Mutating a minibinder against a Salmonella enterica amidohydrolase

The target is an amidohydrolase from Salmonella enterica.

Target sequence: MPRNFTVSACQYIVTEINTFEDFITKVRILLNKSQGADVVIFPELFTIELFTLLKKWQERPISHLTLIDQFTDAYKQLFQQEAKERGQFIIAGSHLEQTGADRYENVAHIWGPDGEHYAHSKTHIFPAETGLVYSGRR

Starting binder sequence: DPDFRIVEVPKDDGILVILLLSPDSDGPITAEEIQAVIERAIRRYLDDDDDDDAARAALRKLAKSIEAYLKRKS

All structures and binding outcomes here are computational predictions, and none has been measured.

Q: Round 1. Do the binder mutations I34F and I66K leave binding unchanged?

A: No, predicted binding drops sharply, so the starting design remains the template, the best design so far and the basis for the next round. In it, I34 on helix 1 and I66 on helix 2 both rest against target F5, and I66 also meets target F89. The variant cannot be placed reliably, so its contacts are unknown. A lysine charge between aromatic rings is a plausible cost, though the larger residue at 34 may contribute.

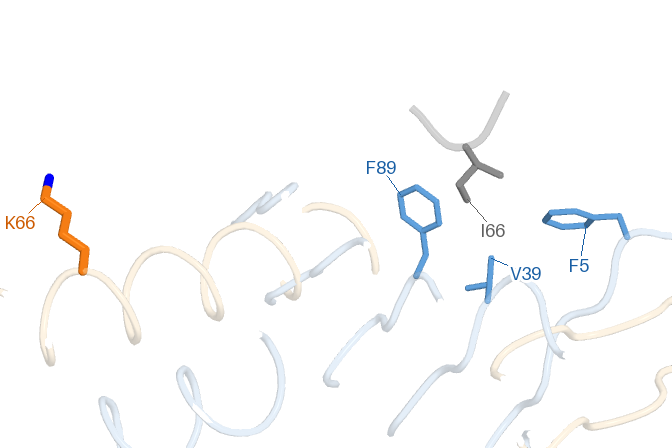
I66K near target F5, V39 and F89, with the variant overlaid on the template, the old side chain gray, the new one orange and target residues blue. Each close-up shows one of several predicted models, with close polar atoms joined by dashes; the text goes by what most predictions agree on, which may be fewer bonds.

Q: Round 2. Would the binder lose its grip with D13G and A58I?

A: No, its predicted grip stays about the same, and the template is kept. Glycine at loop position 13 gives up a salt bridge to target K33, while isoleucine at 58 in helix 2 makes fuller contact with target H120 than alanine does. The loss and gain may cancel, or both may matter little.

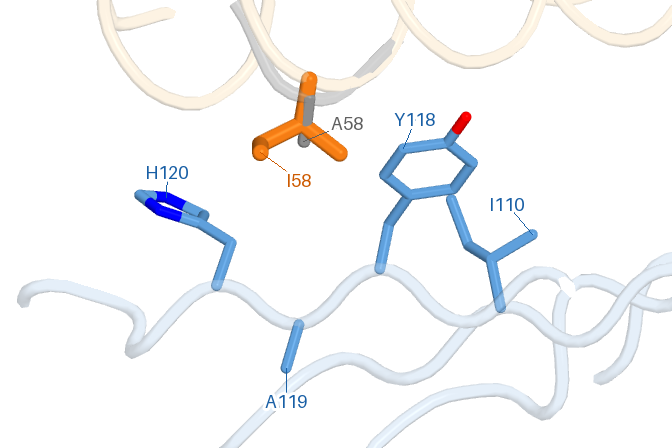
A58I with target I110, Y118, A119 and H120.

Q: Round 3. Put plainly, do I18F and A58Q help or harm binding?

A: Neither, really, in the prediction, so the template stands. In binder strand 2, F18 keeps the backbone hydrogen bond to target V7 and adds contact with A9. Binder Q58 reaches target Y118 and hydrogen bonds to the backbone of A119, while the salt bridge from binder D48 to target K122 disappears. Added contacts need not make a better design.

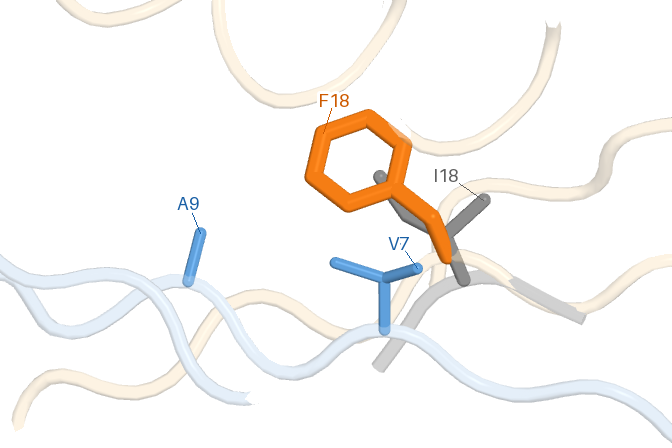
I18F with target V7 and A9.

Q: Round 4. Do L20V and A41F damage binding to the target?

A: They do; predicted binding suffers, and both are dropped. Like the leucine it replaces, strand residue V20 touches target F5 and bonds to its backbone. In helix 1, F41 leans on target V7, which alanine only grazes. These contacts do not explain the decline.

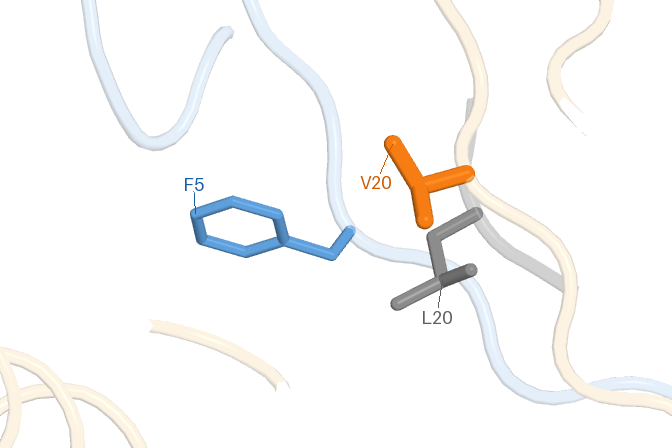
L20V with target F5.

Q: Round 5. Are L20Y and I66Q likely to make the binder stickier?

A: No, it is predicted to be less sticky, and the template is unchanged. Binder Y20 keeps its hold on target F5 and adds V7, but the binder as a whole sits differently. Position 66 leaves target F5 and F89 for W57, Q58 and R60, and binder L62 loses target F89 and I91. Polar glutamine may be a poor anchor for the original nonpolar patch, although its effect is not isolated.

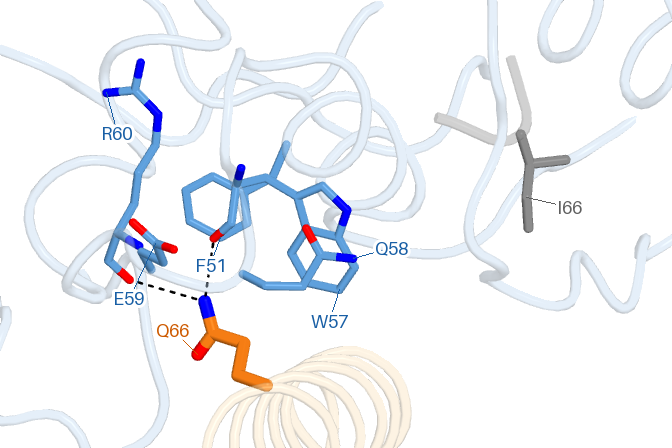
I66Q near target W57, Q58 and R60, with the old binder overlaid on the new placement.

Q: Round 6. Is binding unchanged by L46E and K61S?

A: Yes, computed binding is about level, and neither is adopted. In helix 1, E46 trades leucine's contacts with target A9 and I41 for a salt bridge to K122, near the like charge of target E44. Binder D48 loses its own bridge to that lysine, and shortening binder K61 removes contact with target Y118. New hydrogen bonds from binder Y45 to the target backbone at C10 and I41 may compensate.

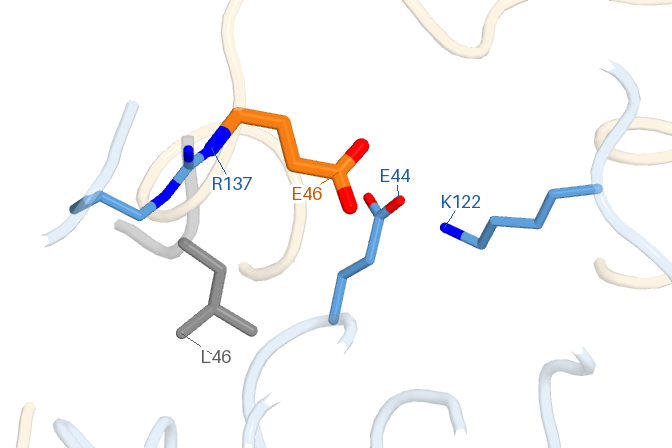
L46E near target E44, K122 and R137, with the old binder overlaid on the new placement.

Q: Round 7. If the variant with D50I and S65I were made, would it lose grip?

A: No, its grip is predicted to tighten, and it becomes the template. In helix 2, S65 hydrogen bonds to target Y118, whereas I65 lies against both Y118 and F89. Covering these rings with a nonpolar side chain plausibly outweighs the lost bond. Loop residue I50 has no lasting target contact, making S65I the likelier contributor, though the pair is not separated. Binder D48 also swaps its bridge to target K122 for a hydrogen bond to the backbone of E44.

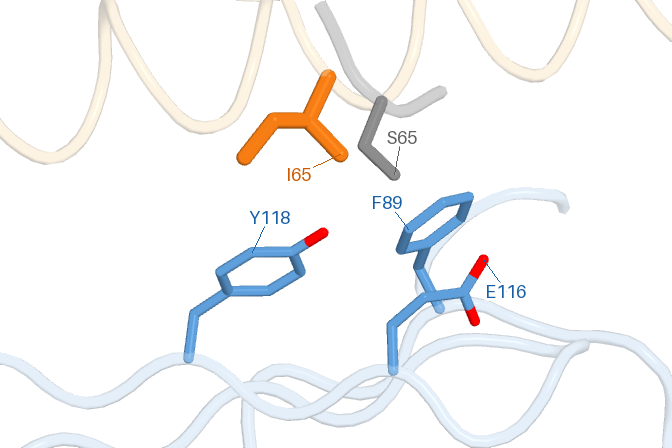
S65I with target F89, E116 and Y118.

Q: Round 8. Do I38Y and I65W help the binder or harm it?

A: They harm predicted binding severely and are discarded. In the template, I38 on helix 1 lies just within reach of target V7, V39, I41 and I91, while I65 covers target F89 and Y118. No dependable arrangement emerges for the variant. Two bulky rings may be more than the space between the helices and the target allows.

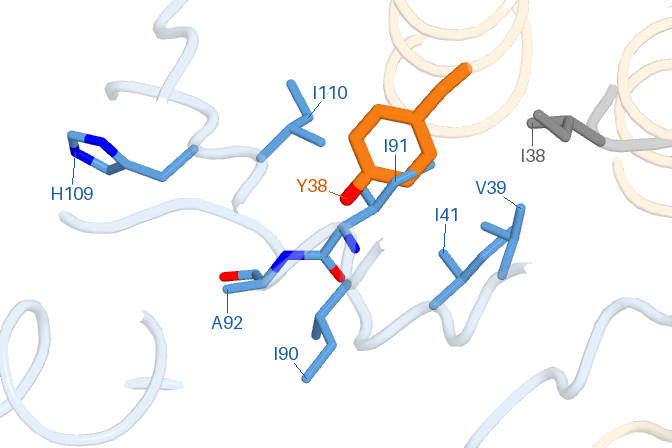
I38Y near target V39, I41, I91 and I110, with the variant overlaid on the template.

Q: Round 9. Is binding damaged by L20Q and I66Y?

A: It is; modelled binding weakens, and the template stays. Binder Y66 still meets target F5 and F89 and adds a hydrogen bond to D38. However, Q20 loses both the backbone bond and the side-chain contact with target F5. Along the same strand, binder L16 unpairs from target A9 and binder I15 leaves target L30 and K33. A loosened strand probably costs more than the new bond supplies.

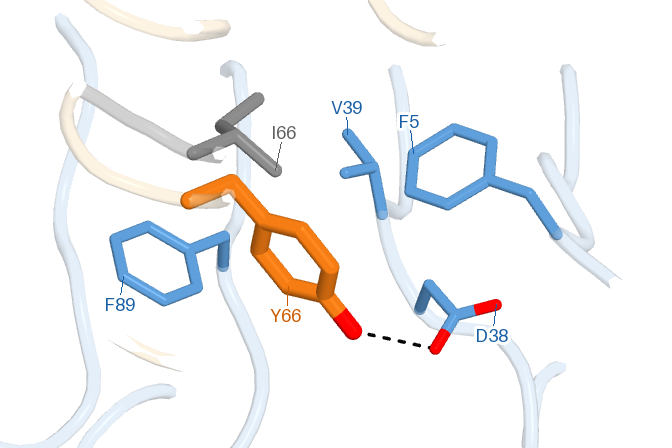
I66Y with target F5, D38, V39 and F89.

Q: Round 10. Should G27M and Y69L make the binder stickier?

A: No, the prediction is a less sticky binder, so neither is kept. Loop position 27 has no consistent target contact before or after. On helix 2, Y69 spans target F89 and P113, but leucine reaches only F89, and binder L19 also loses target T6. Despite gains elsewhere, the result suggests that the broad tyrosine ring is useful here.

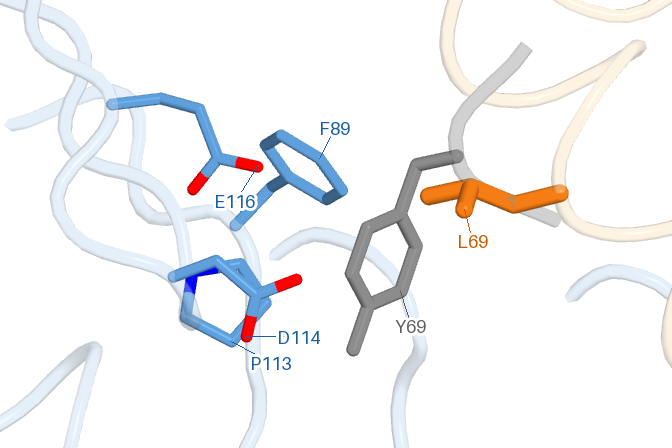
Y69L with target F89, P113, D114 and E116.

Q: Round 11. Do I18W and S22F leave binding where it is?

A: No, predicted binding goes down, and the template is retained. Binder W18 keeps the backbone bond to target V7 and adds side-chain contact there, while loop residue F22 loses serine's faint contact with target P2 and R3. Binder L19, I42 and L46 part from target T6, I41 and A9, respectively. Making room for tryptophan may disturb the surrounding fit.

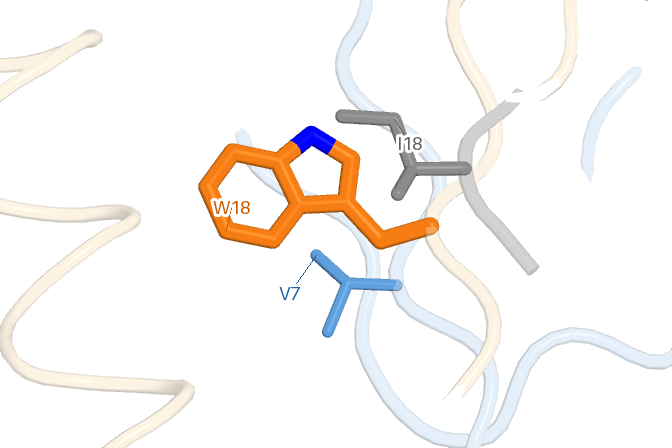
I18W with target V7.

Q: Round 12. Would I15D and L16I loosen the binder's grip?

A: No, the modelled grip tightens, and both join D50I and S65I in the template. Binder I15 rests against target C10, L30 and K33; D15 instead forms a salt bridge with K33 and a backbone hydrogen bond with Q11. Binder I16 takes up contact with target C10 and K33.

The strand's pairing, or register, slips by one residue. Target A9 now bonds to binder V17 instead of position 16, and target V7 to binder L19 instead of I18. This alignment, perhaps held by the new charge pair, may explain the gain, but neither mutation can be credited alone.

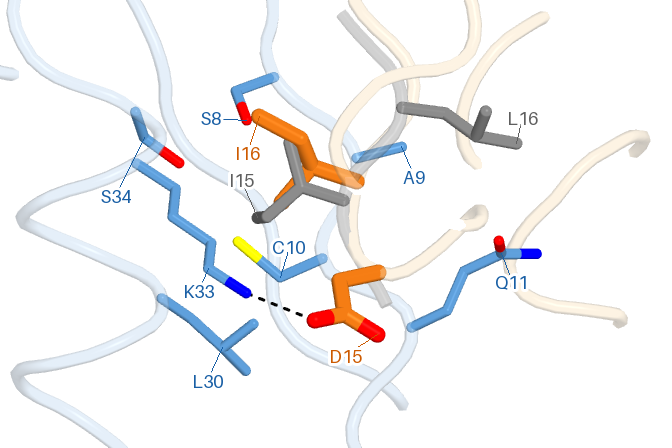
I15D and L16I with target A9, C10, Q11, L30 and K33.

Q: Round 13. In plain terms, do D15S and I65L help or harm?

A: They do great harm to predicted binding and are not carried forward. Uncharged S15 touches target C10 but loses the bridge to K33 and the backbone bond to Q11. The binder moves, and its strand returns to the earlier register. Meanwhile L65 only brushes target F89 and loses Y118. Both the charge at 15 and the side-chain shape at 65 may matter.

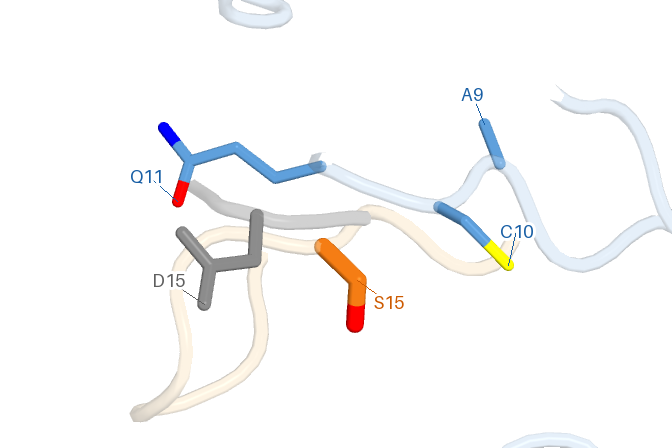
D15S near target A9, C10 and Q11, with the old binder overlaid on the new placement.

Q: Round 14. Does binding suffer from G27A and A54E?

A: It doesn't; predicted binding is about stable, and the template stays as it is. Loop position 27 goes from a glancing contact with target P2 to none that persists. On helix 2, E54 settles against target H120, which alanine hardly reaches. As in round 2, more contact with this histidine brings no evident benefit.

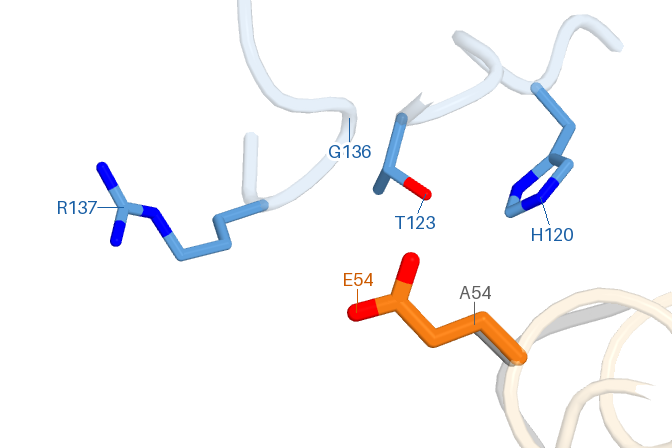
A54E with target H120, T123, G136 and R137.

Q: Round 15. Is the binder likely to be stickier with Y45L and I66L?

A: No, it is expected to be far less sticky, and both are set aside. On helix 1, L45 touches target A9 through Q11 and I41 through P43, but the backbone hydrogen bond from position 45 to target Q11 is gone. Binder I38 and L46 both lose target I41, so L45 may simply displace its neighbors. Binder L66 keeps target F89 but exchanges F5 for V39, suggesting that even an isomer of isoleucine fits differently here.

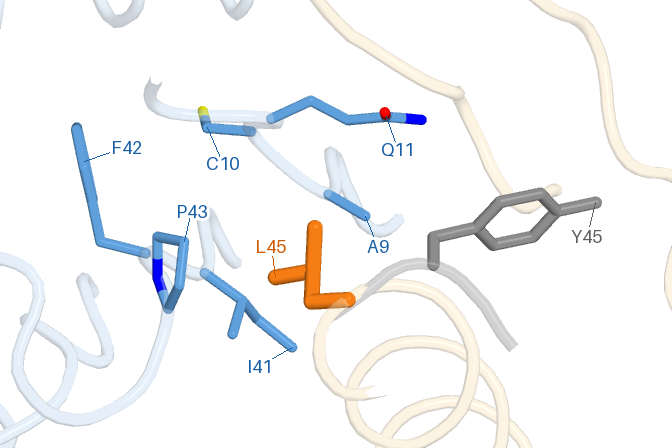
Y45L with target A9, C10, Q11, I41, F42 and P43.

Q: Round 16. Does binding stay the same with I16V and K61E?

A: No, computed binding falls steeply, and the template holds. The smaller V16 gives up target C10 and K33 and bonds to the backbone of A9. The binder repositions into the earlier register, and its D15 loses the bridge to target K33. Position 61 has no stable target contact with either charge, which points toward I16V, although a longer-range effect of the charge reversal is possible.

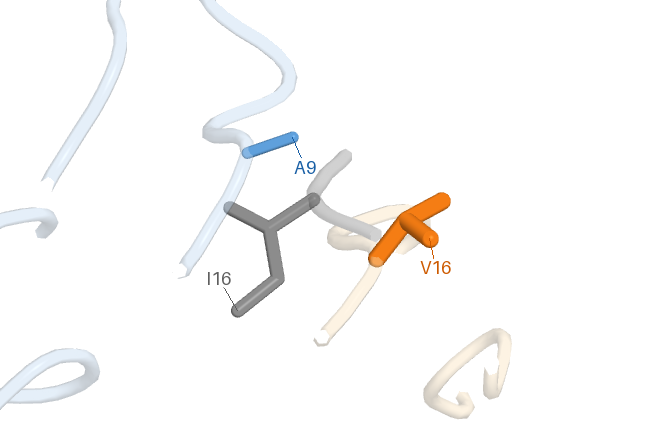
I16V near target A9, with the old binder overlaid on the new placement.

Q: Round 17. Would a variant carrying L46I and A54L lose grip on the target?

A: No, its expected grip is much the same, and it does not replace the template. Binder I46 keeps target A9, I41 and P43 while losing Q11, and L54 gains fuller contact with target H120. Binder D47 and D49 add backbone hydrogen bonds to target E44, as binder I38 loses target I41. Isoleucine seems able to do most of leucine's job at 46.

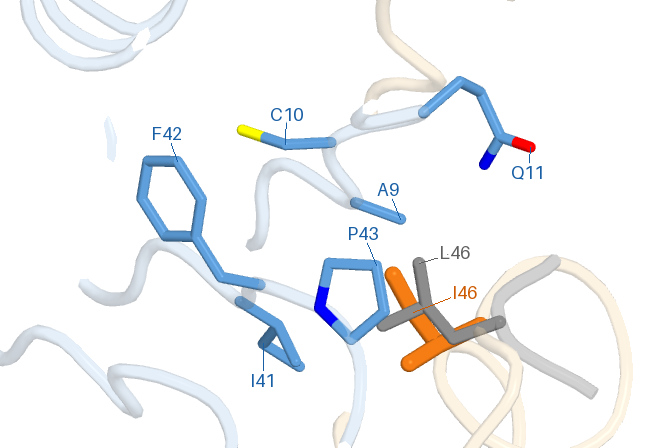
L46I with target A9, Q11, I41 and P43.

Q: Round 18. Are I18K and L19T a help or a harm?

A: A harm, by the prediction, so the template is kept. Binder I18 lies against target S8, and L19 pairs with the backbone of target V7. Lysine and threonine only skim this stretch, and binder S22 loses its hydrogen bond to target N4. Although strand pairing uses backbone atoms, nonpolar side chains may help hold those atoms in place.

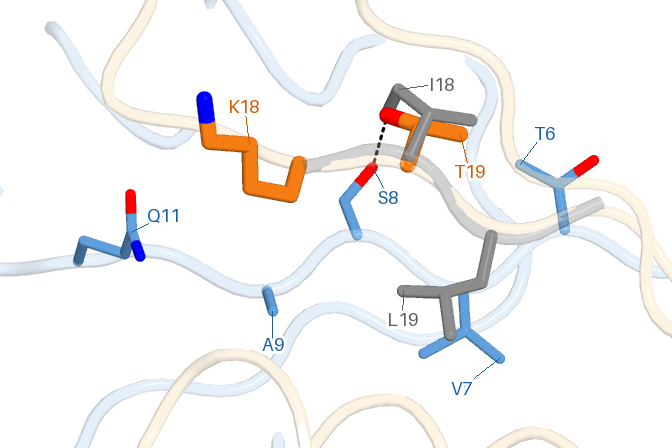
I18K and L19T with target T6, V7, S8, A9 and Q11.

Q: Round 19. Do A54M and I66W damage binding?

A: They do; predicted binding suffers badly, and neither is retained. Binder M54 loses even alanine's slight contact with target H120. Binder W66 still meets target F5 and F89, but the binder settles differently, and its I38, Y45 and L46 lose their links to target I41, Q11 and A9, respectively. Since position 54 tolerates glutamate and leucine, the likelier cause is tryptophan's bulk unseating helix 1.

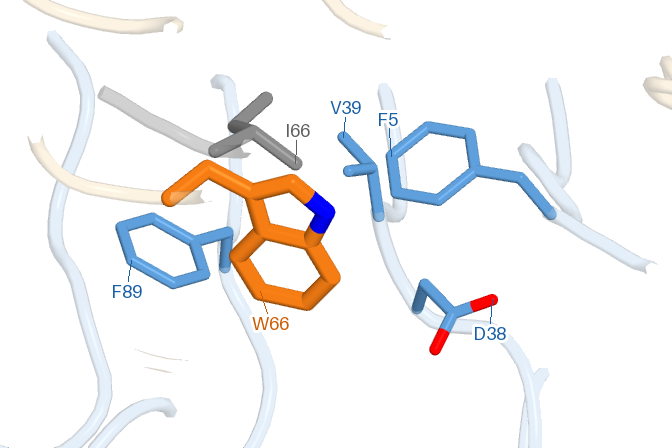
I66W with target F5, D38, V39 and F89.

The best design overall is the template from round 12. It carries I15D, L16I, D50I and S65I and is predicted to bind far better than the starting design.

Final binder sequence: DPDFRIVEVPKDDGDIVILLLSPDSDGPITAEEIQAVIERAIRRYLDDDIDDDAARAALRKLAKIIEAYLKRKS

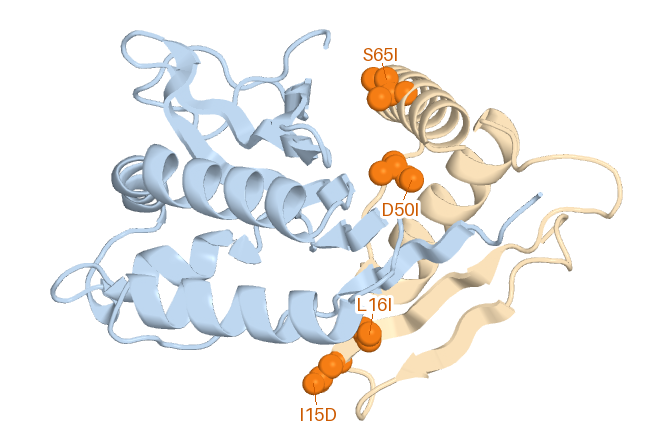
The final complex, with the target pale blue, the binder pale orange and side chains that differ from the start as orange spheres.

The predictions favor a binder strand whose D15, V17, L19 and L21 pair with the target backbone at Q11, A9, V7 and F5. A negative charge at 15 and isoleucine at 16, both beside target K33, appear to support this register. Nonpolar residues are favored at 18 and 19, and leucine at 20, though that position is varied only in the earlier register.

On the helices, the predictions favor closely fitting nonpolar side chains. Binder I34, V37, I66 and L70 surround target F5, binder I38, I42 and L46 cover target I41, and binder I65, I66 and Y69 gather around target F89. Isoleucine is preferred at 65 and 66, and tyrosine at 45 and 69. Every replacement of I66 accompanies weaker predicted binding, although paired mutations leave each single-position preference an inference.

The predictions argue against bulky rings at binder positions 38, 65 and 66, polar residues at 66, and changes that undo the strand pairing. Extra contact with target H120 appears to offer little, and the salt bridge to target K122 seems dispensable. What they favor most is a well-aligned strand beside helices that fit the target's nonpolar surface without crowding it.